# Shaping a minibinder against a DUF397 protein

How does a small helical protein grip a surface made of strands and glycine-rich loop? Glycine offers exposed backbone but no side chain to hold, and burying polar groups is costly unless new partners replace their water. This site, on a DUF397 domain-containing protein from Jiangella, mixes such backbone with charged, hydroxyl and nonpolar side chains.

Target sequence (possibly one domain of the protein): MTAADDRNADCQVKWCDETGSHAVHRKYLASVNGGIRGSGLVGVNVAQRVQPHSSVCVELTITTPWASTAGYLFAAPYVPDIAAALVDAASRARDLDGARRRKDDQHPPTA

Starting binder, 66 residues: MDKRHKKVMKEGFKKIKKKYPKEIKKVLKMDSKEELKKMLKKMSPILSDEEYNIVALYMKDKLEKQ

In silico complex, binder last:
């Protein structure tokens, strides 16, 4: 038994991108470079455990070089607050990095 | 590696191959984990952080297919 046709049963869950046997229904939505060397790619998925019957939730994955992929599940109603906090943190990080660059330009570090 | 990651990694790798063709030619010939790790260290100073992540993940994917 080798043909993809025989291995594929489309998942009965219509939004699920998985085929064949799987423990988690997933819809793969995004893959984002972490932007720091070694941070890898961050995945954003919709996920639902196949058994027991579970709520549909959000999955974040981190896939880095030379390590196993880490995954974290979040209940959908909590994700807007997490996203807002991440956006705020990103804004603050950019502001702090910009202020530090202006100071470095005025008083360049030795070496 | 998830399906979306593979797409992003492969597309990014094509761009890096255009930018660093000599280095990537060597990577394409390498089949061992030890060779690839050494090559990644050698390339690290010339790669941006984003490029590093793509090359490192390409190497990981290459080894998993063997």
């Amino acid at each position: 038994m080798t043909a993809a046709d025989d291995r594929n049963a489309d998942c009965q869950v219509k939004w699920c991108d998985e085929t064949g046997s799987h423990a988690v229904h997933r819809k793969y939505l995004a893959s984002v470079n972490g932007g720091i060397r070694g941070s890898g790619l961050v995945g954003v998925n919709v996920a639902q455990r196949v058994q027991p019957h579970s709520s549909v939730c959000v999955e974040l994955t981190i896939t880095t070089p030379w390590a196993s992929t880490a995954g974290y599940l979040f209940a959908a109603p909590y994700v807007p607050d997490i996203a807002a906090a991440l956006v705020d943190a990103a804004s603050r990080a950019r502001d702090l990095d910009g202020a530090r660059r202006r100071k470095d330009d005025q008083h360049p570090p030795t070496a | 590696m998830d399906k979306r990651h593979k797409k992003v990694m492969k597309e990014g790798f094509k761009k890096i191959k255009k930018k660093y063709p000599k280095e990537i030619k060597k990577v394409l010939k390498m089949d061992s984990k030890e060779e690839l790790k050494k090559m990644l260290k050698k390339m690290s100073p010339i790669l941006s952080d984003e490029e590093y992540n793509i090359v490192a993940l390409y190497m990981k994917d290459k080894l998993e297919k063997q």

All structures and effects on binding here are computed, so treat them as informed guesses rather than measurements. Each candidate is made from, and compared with, the working design, meaning the best one so far.

## 1. L63A

Is L63A a downgrade from the working design?

Prediction: No, essentially a lateral move. Neither leucine nor alanine at this position in binder helix 4 touches the target steadily, so trimming it presumably costs little. Binder Lys33 and Lys60 pick up contact with target Trp66, without evident benefit. Leu63 stays.

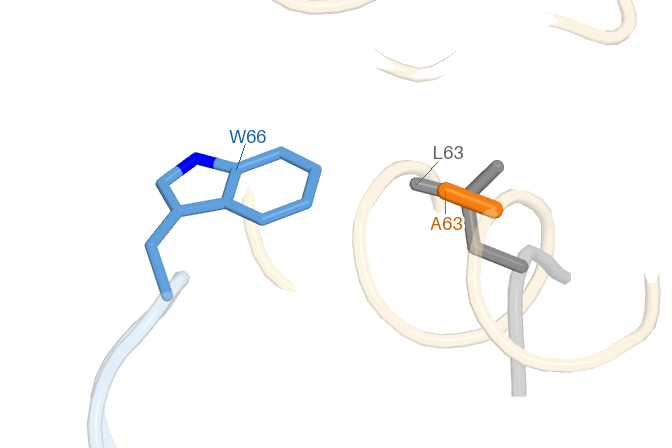
L63A near target Trp66, with the old side chain gray, the new one orange and target residues blue. Here and below, any dashes link polar atoms that lie close in one sampled model; the text follows the consensus of the predictions, so the two can differ.

## 2. L47Y and L57R

What happens to binding with L47Y and L57R?

Prediction: It likely goes down, and the candidate has no reliable placement. Binder Leu47, in a loop, had hydrogen-bonded through its backbone to target Arg37. Leu57, in helix 4, had rested against target Gly40, Leu41, Thr63, Thr64 and Pro65. That patch may resent a charge, but either change could be responsible. Both are dropped.

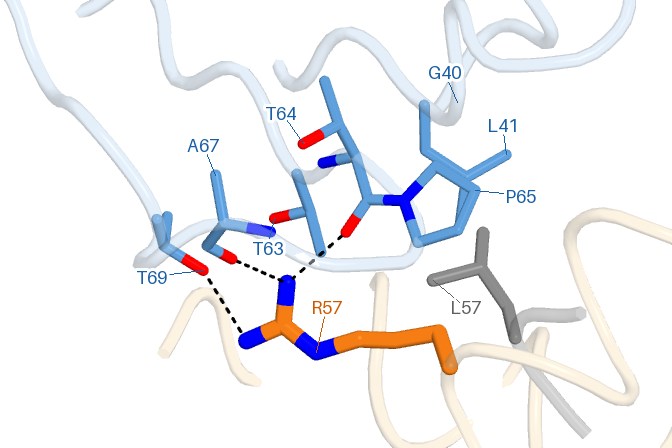
L57R with target Gly40, Leu41, Thr63, Thr64 and Pro65.

## 3. K33M and N53L

Should K33M and N53L go into affinity maturation?

Prediction: No; together they seem to undermine binding, leaving the pose uncertain. Binder Lys33, in helix 3, has no steady contact. Asn53, in helix 4, hydrogen-bonds to target Asn33 and Ser39 and the backbone of Ile36, Gly38 and Gly40. Leucine's side chain cannot do this, making it the likelier, though unproven, cause.

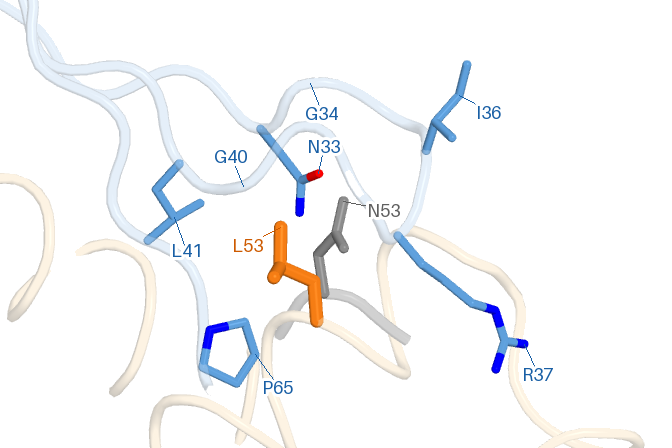
N53L with target Asn33, Ile36, Arg37 and Gly40.

## 4. Y52F

Would swapping in Y52F improve our hit?

Prediction: No, it is a lateral change. In binder helix 4, phenylalanine lies against target Arg37 as tyrosine does, suggesting that the hydroxyl is dispensable. Binder His5 loses its hold on target Thr63, with no clear penalty. Tyr52 stays.

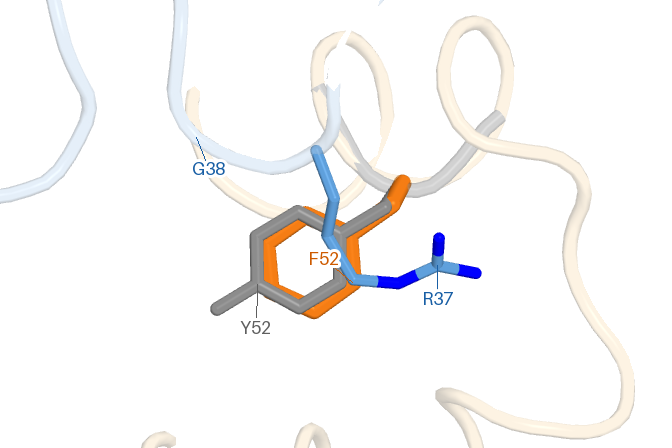
Y52F beside target Arg37 and Gly38.

## 5. N53E

Does N53E leave the target bound more firmly?

Prediction: No, less firmly, with no trustworthy pose. Binder Asn53's amide both donates and accepts hydrogen bonds at the target's glycine-rich loop. Glutamate is longer, charged and only an acceptor, so polarity alone appears insufficient. Asn53 stays.

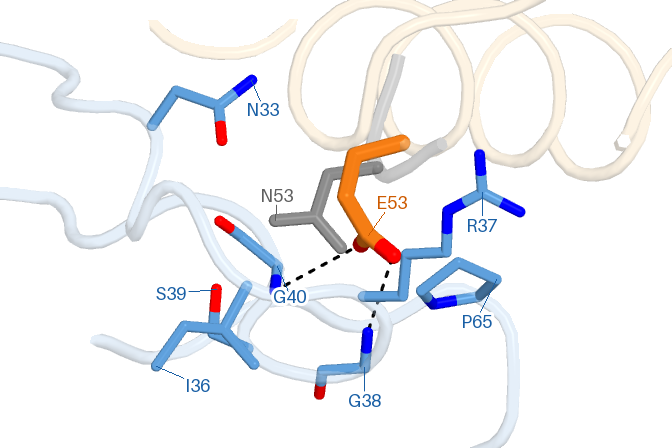
N53E with target Asn33 and the loop from Ile36 to Gly40.

## 6. K37H

Should K37H be considered a downgrade?

Prediction: No, it comes out about level. Lys37, in binder helix 3, has no steady partner, and histidine only grazes target Trp66, probably too lightly to matter. Binder His5 again lets go of target Thr63. The change is not kept.

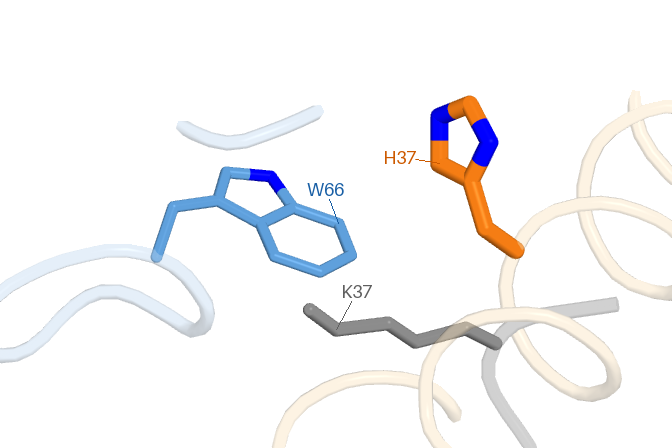
K37H near target Trp66.

## 7. H5Y and N53Y

How does binding respond to H5Y with N53Y?

Prediction: It likely falls sharply, and no dependable pose emerges. His5, in binder helix 1, had hydrogen-bonded to target Ser31 and Thr63 and touched Leu41 and Val42. Replacing both it and binder Asn53 with bulky rings may crowd two polar sites, though their shares of the damage are unknown. Neither is kept.

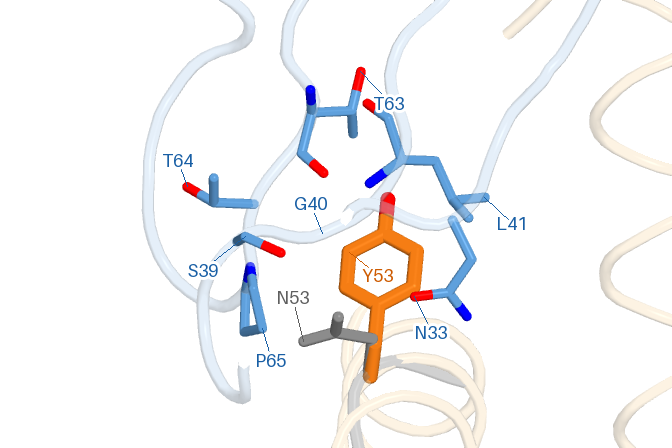
N53Y laid onto the earlier design's pose, with target Asn33, Ser39, Gly40 and Pro65.

## 8. L57A

Does L57A belong in affinity maturation?

Prediction: No; it seems to weaken binding, and the placement becomes doubtful. Alanine is probably too short to fill the space binder Leu57 occupies among target Gly40, Leu41, Thr63, Thr64 and Pro65. Unlike trimming binder Leu63, this removes a side chain well inside the interface.

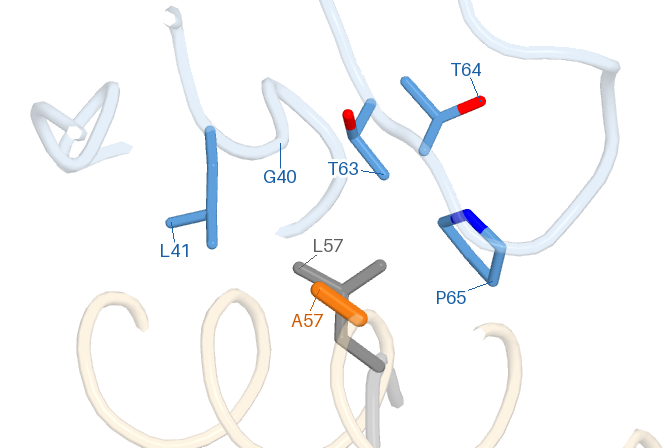
L57A facing target Gly40, Leu41, Thr63, Thr64 and Pro65.

## 9. D49R

Would adopting D49R improve our hit?

Prediction: No, it is a large setback, with no credible pose. Asp49, in binder helix 4, lies against target Ile36 and Arg37 and forms a salt bridge with the latter. Reversing the charge plausibly turns attraction into repulsion. Asp49 stays.

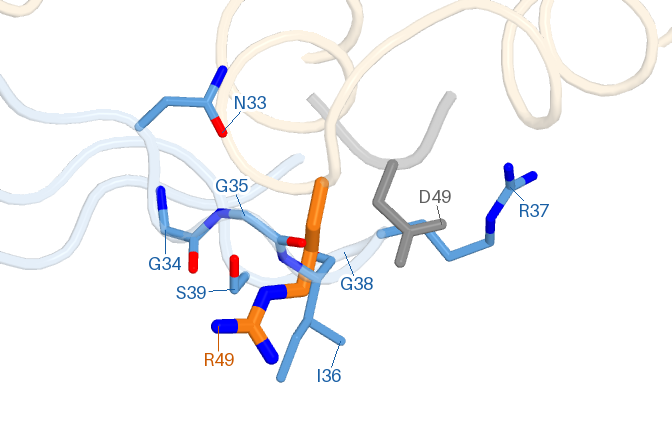
D49R laid onto the earlier design's pose, with the target loop around Ile36 and Arg37.

## 10. K3F

Is the target held more firmly with K3F?

Prediction: Yes, more firmly. Lys3, in binder helix 1, hydrogen-bonds to the backbone of target Asp17. Phenylalanine trades that bond for contact with both Asp17 and Tyr28. Binder Arg4 also settles against Tyr28 while leaving target Ser31, and binder His5 leaves target Val42. Covering the tyrosine may be worth more than a flexible lysine's bond. K3F joins the working design.

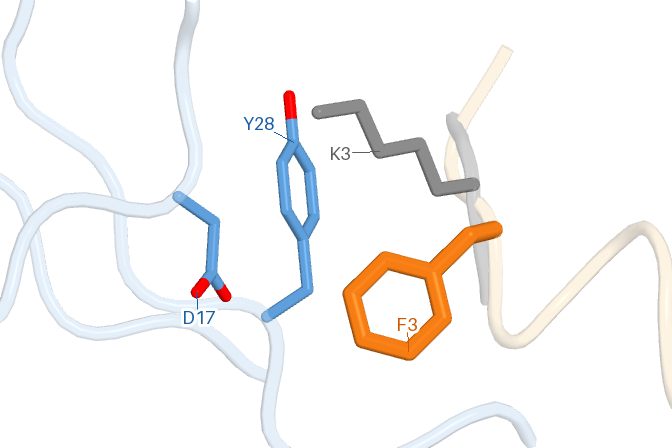
K3F beside target Asp17 and Tyr28.

## 11. F3K and L28E

Is F3K with L28E a downgrade?

Prediction: Yes, a downgrade. Binder Lys3 recovers its bond to the target Asp17 backbone but gives up the ring's contact with Tyr28. Position 28, in binder helix 2, has no steady contact as leucine or glutamate. Candidate 10 suggests that the reversion is enough to explain the loss, though L28E may contribute. Both are dropped.

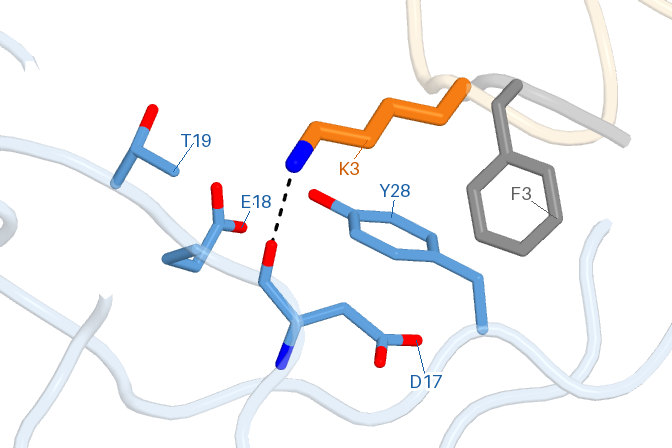
F3K with target Asp17, Glu18, Thr19 and Tyr28.

## 12. F3L

What does F3L do to binding?

Prediction: It likely lowers it. Binder Leu3 still touches target Tyr28 but no longer Asp17, and binder Leu57 slips off target Pro65. Being nonpolar seems not to be enough; a flat ring may span Asp17 and Tyr28 better. Phe3 stays.

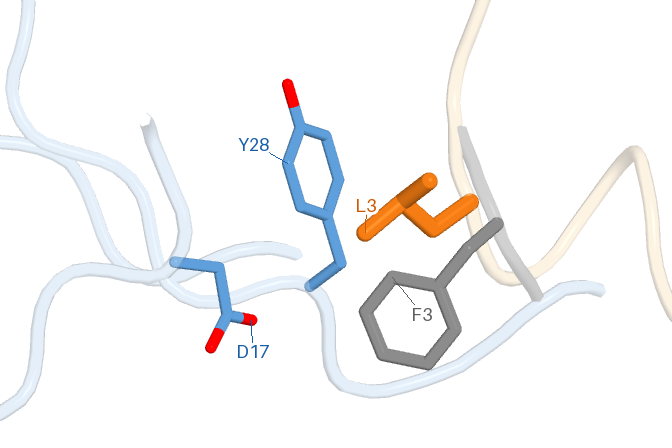
F3L beside target Asp17 and Tyr28.

## 13. F3H and K60H

Should F3H and K60H go into affinity maturation?

Prediction: Optional; binding seems unaffected. Binder His3 touches both target Asp17 and Tyr28, consistent with a preference for rings. In binder helix 4, His60 keeps Lys60's contact with target Pro65 and adds Trp66, but loses the bonds to the Thr64 and Ala67 backbone. The effects could offset each other. The working design is unchanged.

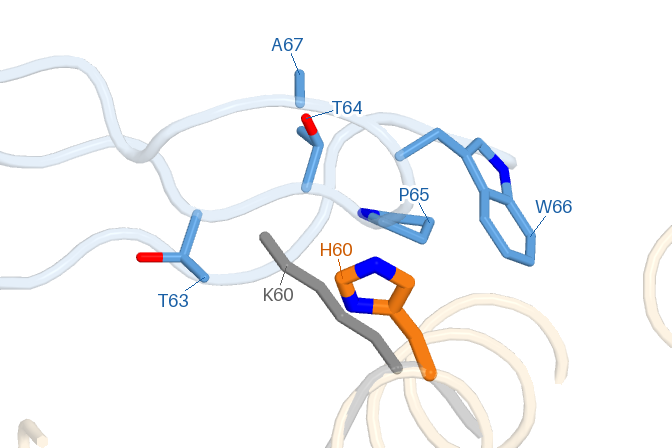
K60H with the target stretch from Thr63 to Ala67.

## 14. I54V

Would switching to I54V improve our hit?

Prediction: No, it is a sideways step. Both side chains, in binder helix 4, merely brush target Asn33, so the missing methyl group probably matters little. Other contacts shift without net effect: binder Leu57 leaves target Gly40, and binder Asn53 loses a bond to the target Ser39 backbone. Ile54 stays.

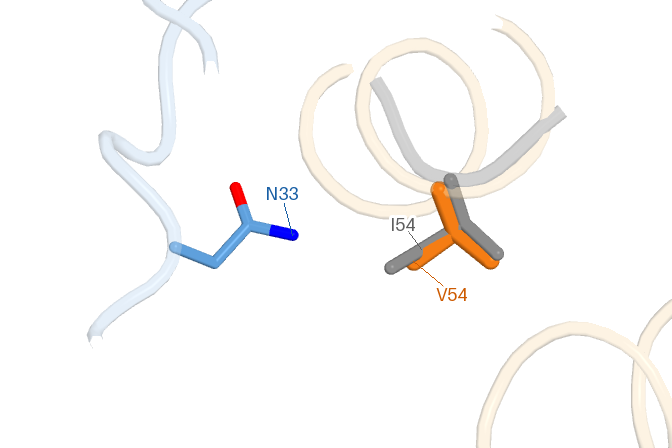
I54V near target Asn33.

## 15. V8I

Does V8I tighten the hold on the target?

Prediction: No, it loosens it. Isoleucine, in binder helix 1, touches target Ser31 just as valine does. The added bulk may nudge the binder, but the contacts give no clear explanation: the losses, at target Ser39 and Gly40, also occur harmlessly in candidate 14. Val8 stays.

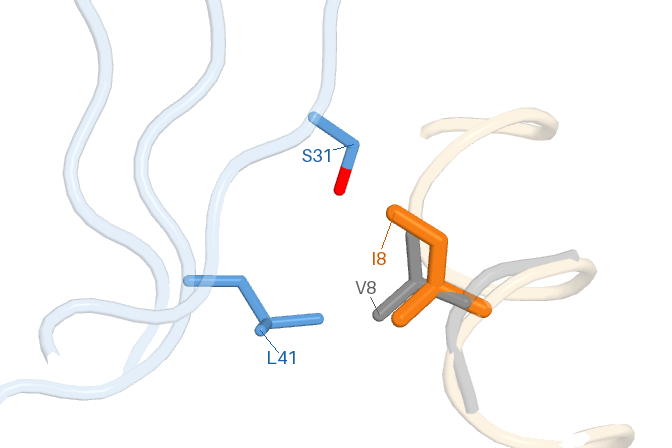
V8I with target Ser31 and Leu41.

## 16. L57M

Does L57M count as a downgrade?

Prediction: No, an upgrade. Binder Met57 keeps target Leu41, Thr63 and Thr64 while releasing Gly40 and Pro65. Elsewhere, binder His5 reaches target Val42, Tyr52 reaches target Gly38, and Met59 reaches target Trp66, though candidate 14 gains these too without benefit. Methionine may fit better because it is flexible and unbranched, yet still uncharged and much longer than alanine. L57M is carried forward.

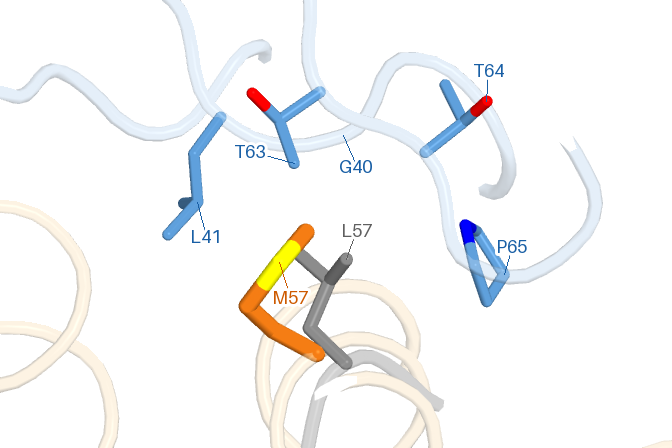
L57M with target Gly40, Leu41, Thr63, Thr64 and Pro65.

## 17. D2S

What happens to binding with D2S?

Prediction: It likely drops steeply, and the pose becomes unreliable. Binder Asp2, in the loop before helix 1, simply rests against target Tyr28. Its charge or shape may matter, but that contact does not explain so large an effect. Asp2 stays.

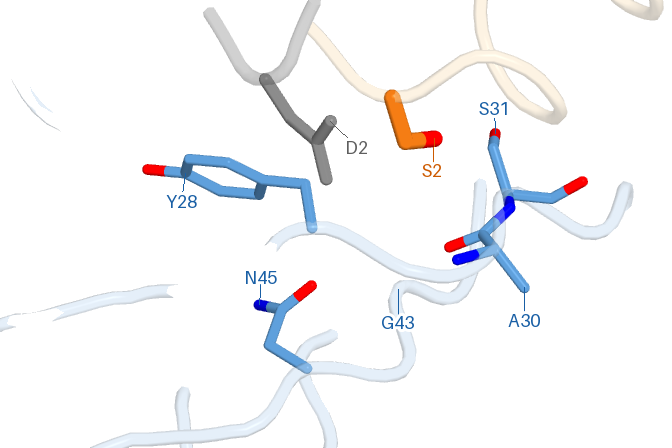
D2S laid onto the earlier design's pose, with target Tyr28, Ala30 and Ser31.

## 18. N53G

Should N53G enter affinity maturation?

Prediction: No; it seems to undermine binding severely, leaving no convincing placement. Glycine removes the binder amide that bonds to target Asn33 and the glycine-rich loop, and may also loosen helix 4. Every replacement tried here, alone or paired, fares worse, which points to a need for asparagine's particular size and bonding pattern.

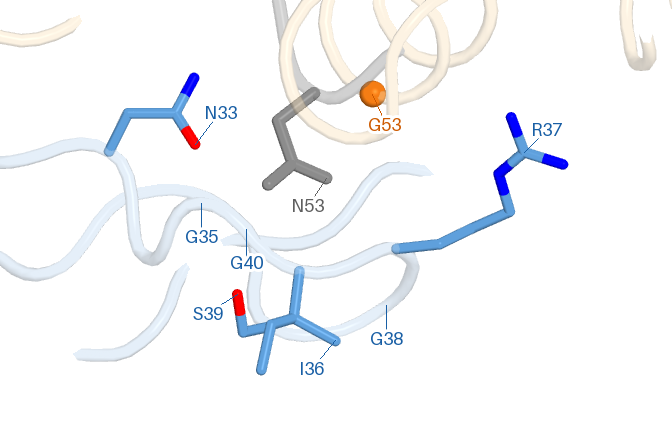
N53G with target Asn33 and the loop from Gly35 to Gly40.

## 19. H5D and A56G

Would taking H5D with A56G improve our hit?

Prediction: Yes, an improvement. Binder Asp5 keeps histidine's hydrogen bonds to target Ser31 and Thr63 and its contact with Leu41, but leaves Val42. In binder helix 4, Gly56 only skims target Pro65, which alanine had rested against. Binder Val8 gains target Leu41, while binder Arg4 loses a bond to the target Leu29 backbone. A compact carboxylate may suit the hydroxyls, or smaller residues may allow closer seating; neither change can be credited alone. Both are kept.

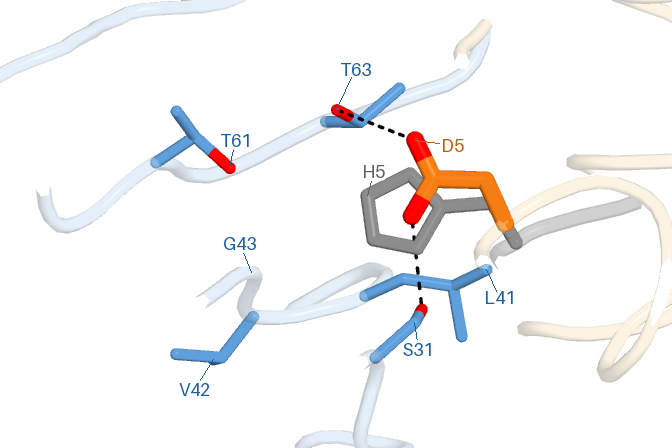
H5D with target Ser31, Leu41, Val42 and Thr63.

## The resulting design

The best design overall carries K3F, H5D, A56G and L57M. It is predicted to bind far better than the starting binder, with a confidently modelled interface.

Final sequence: MDFRDKKVMKEGFKKIKKKYPKEIKKVLKMDSKEELKKMLKKMSPILSDEEYNIVGMYMKDKLEKQ

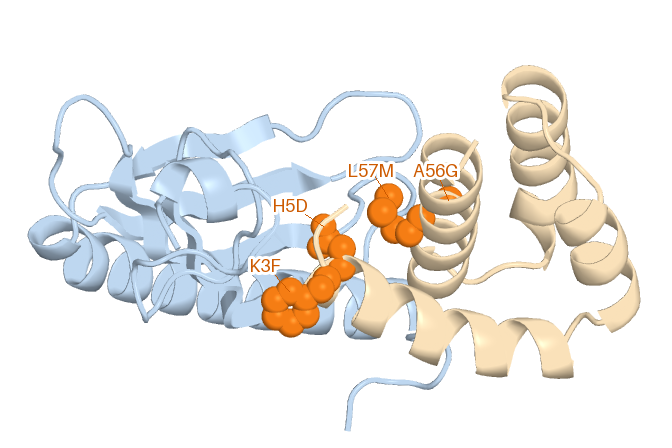
The whole final complex, with the target pale blue, the binder pale orange and side chains that differ from the start as orange spheres.

## What this target wants

At the target's glycine-rich loop, the predictions favor precise polar partners: binder Asn53 for hydrogen bonds, and an acidic residue at 49 for target Arg37. That arginine also bonds to binder Ser44 and the Leu47 backbone, and lies against a ring at binder position 52, where tyrosine and phenylalanine serve about equally.

Along the target's strands, they favor a ring at binder position 3 against Asp17 and Tyr28, with binder Asp2 retained and Val8 no larger. Binder position 5 appears to suit a compact partner for target Ser31 and Thr63, although aspartate's advantage is seen only alongside Gly56. Against target Leu41, Thr63 and Thr64, they favor a long nonpolar side chain at binder position 57, with methionine the best of those tried.

The predictions argue against replacing binder Asn53 or Asp2, reversing the charge at 49, cutting 57 down to alanine, or putting lysine or leucine at 3. The changes tried at the fringe, at binder positions 37, 54 and 63, offer no expected gain.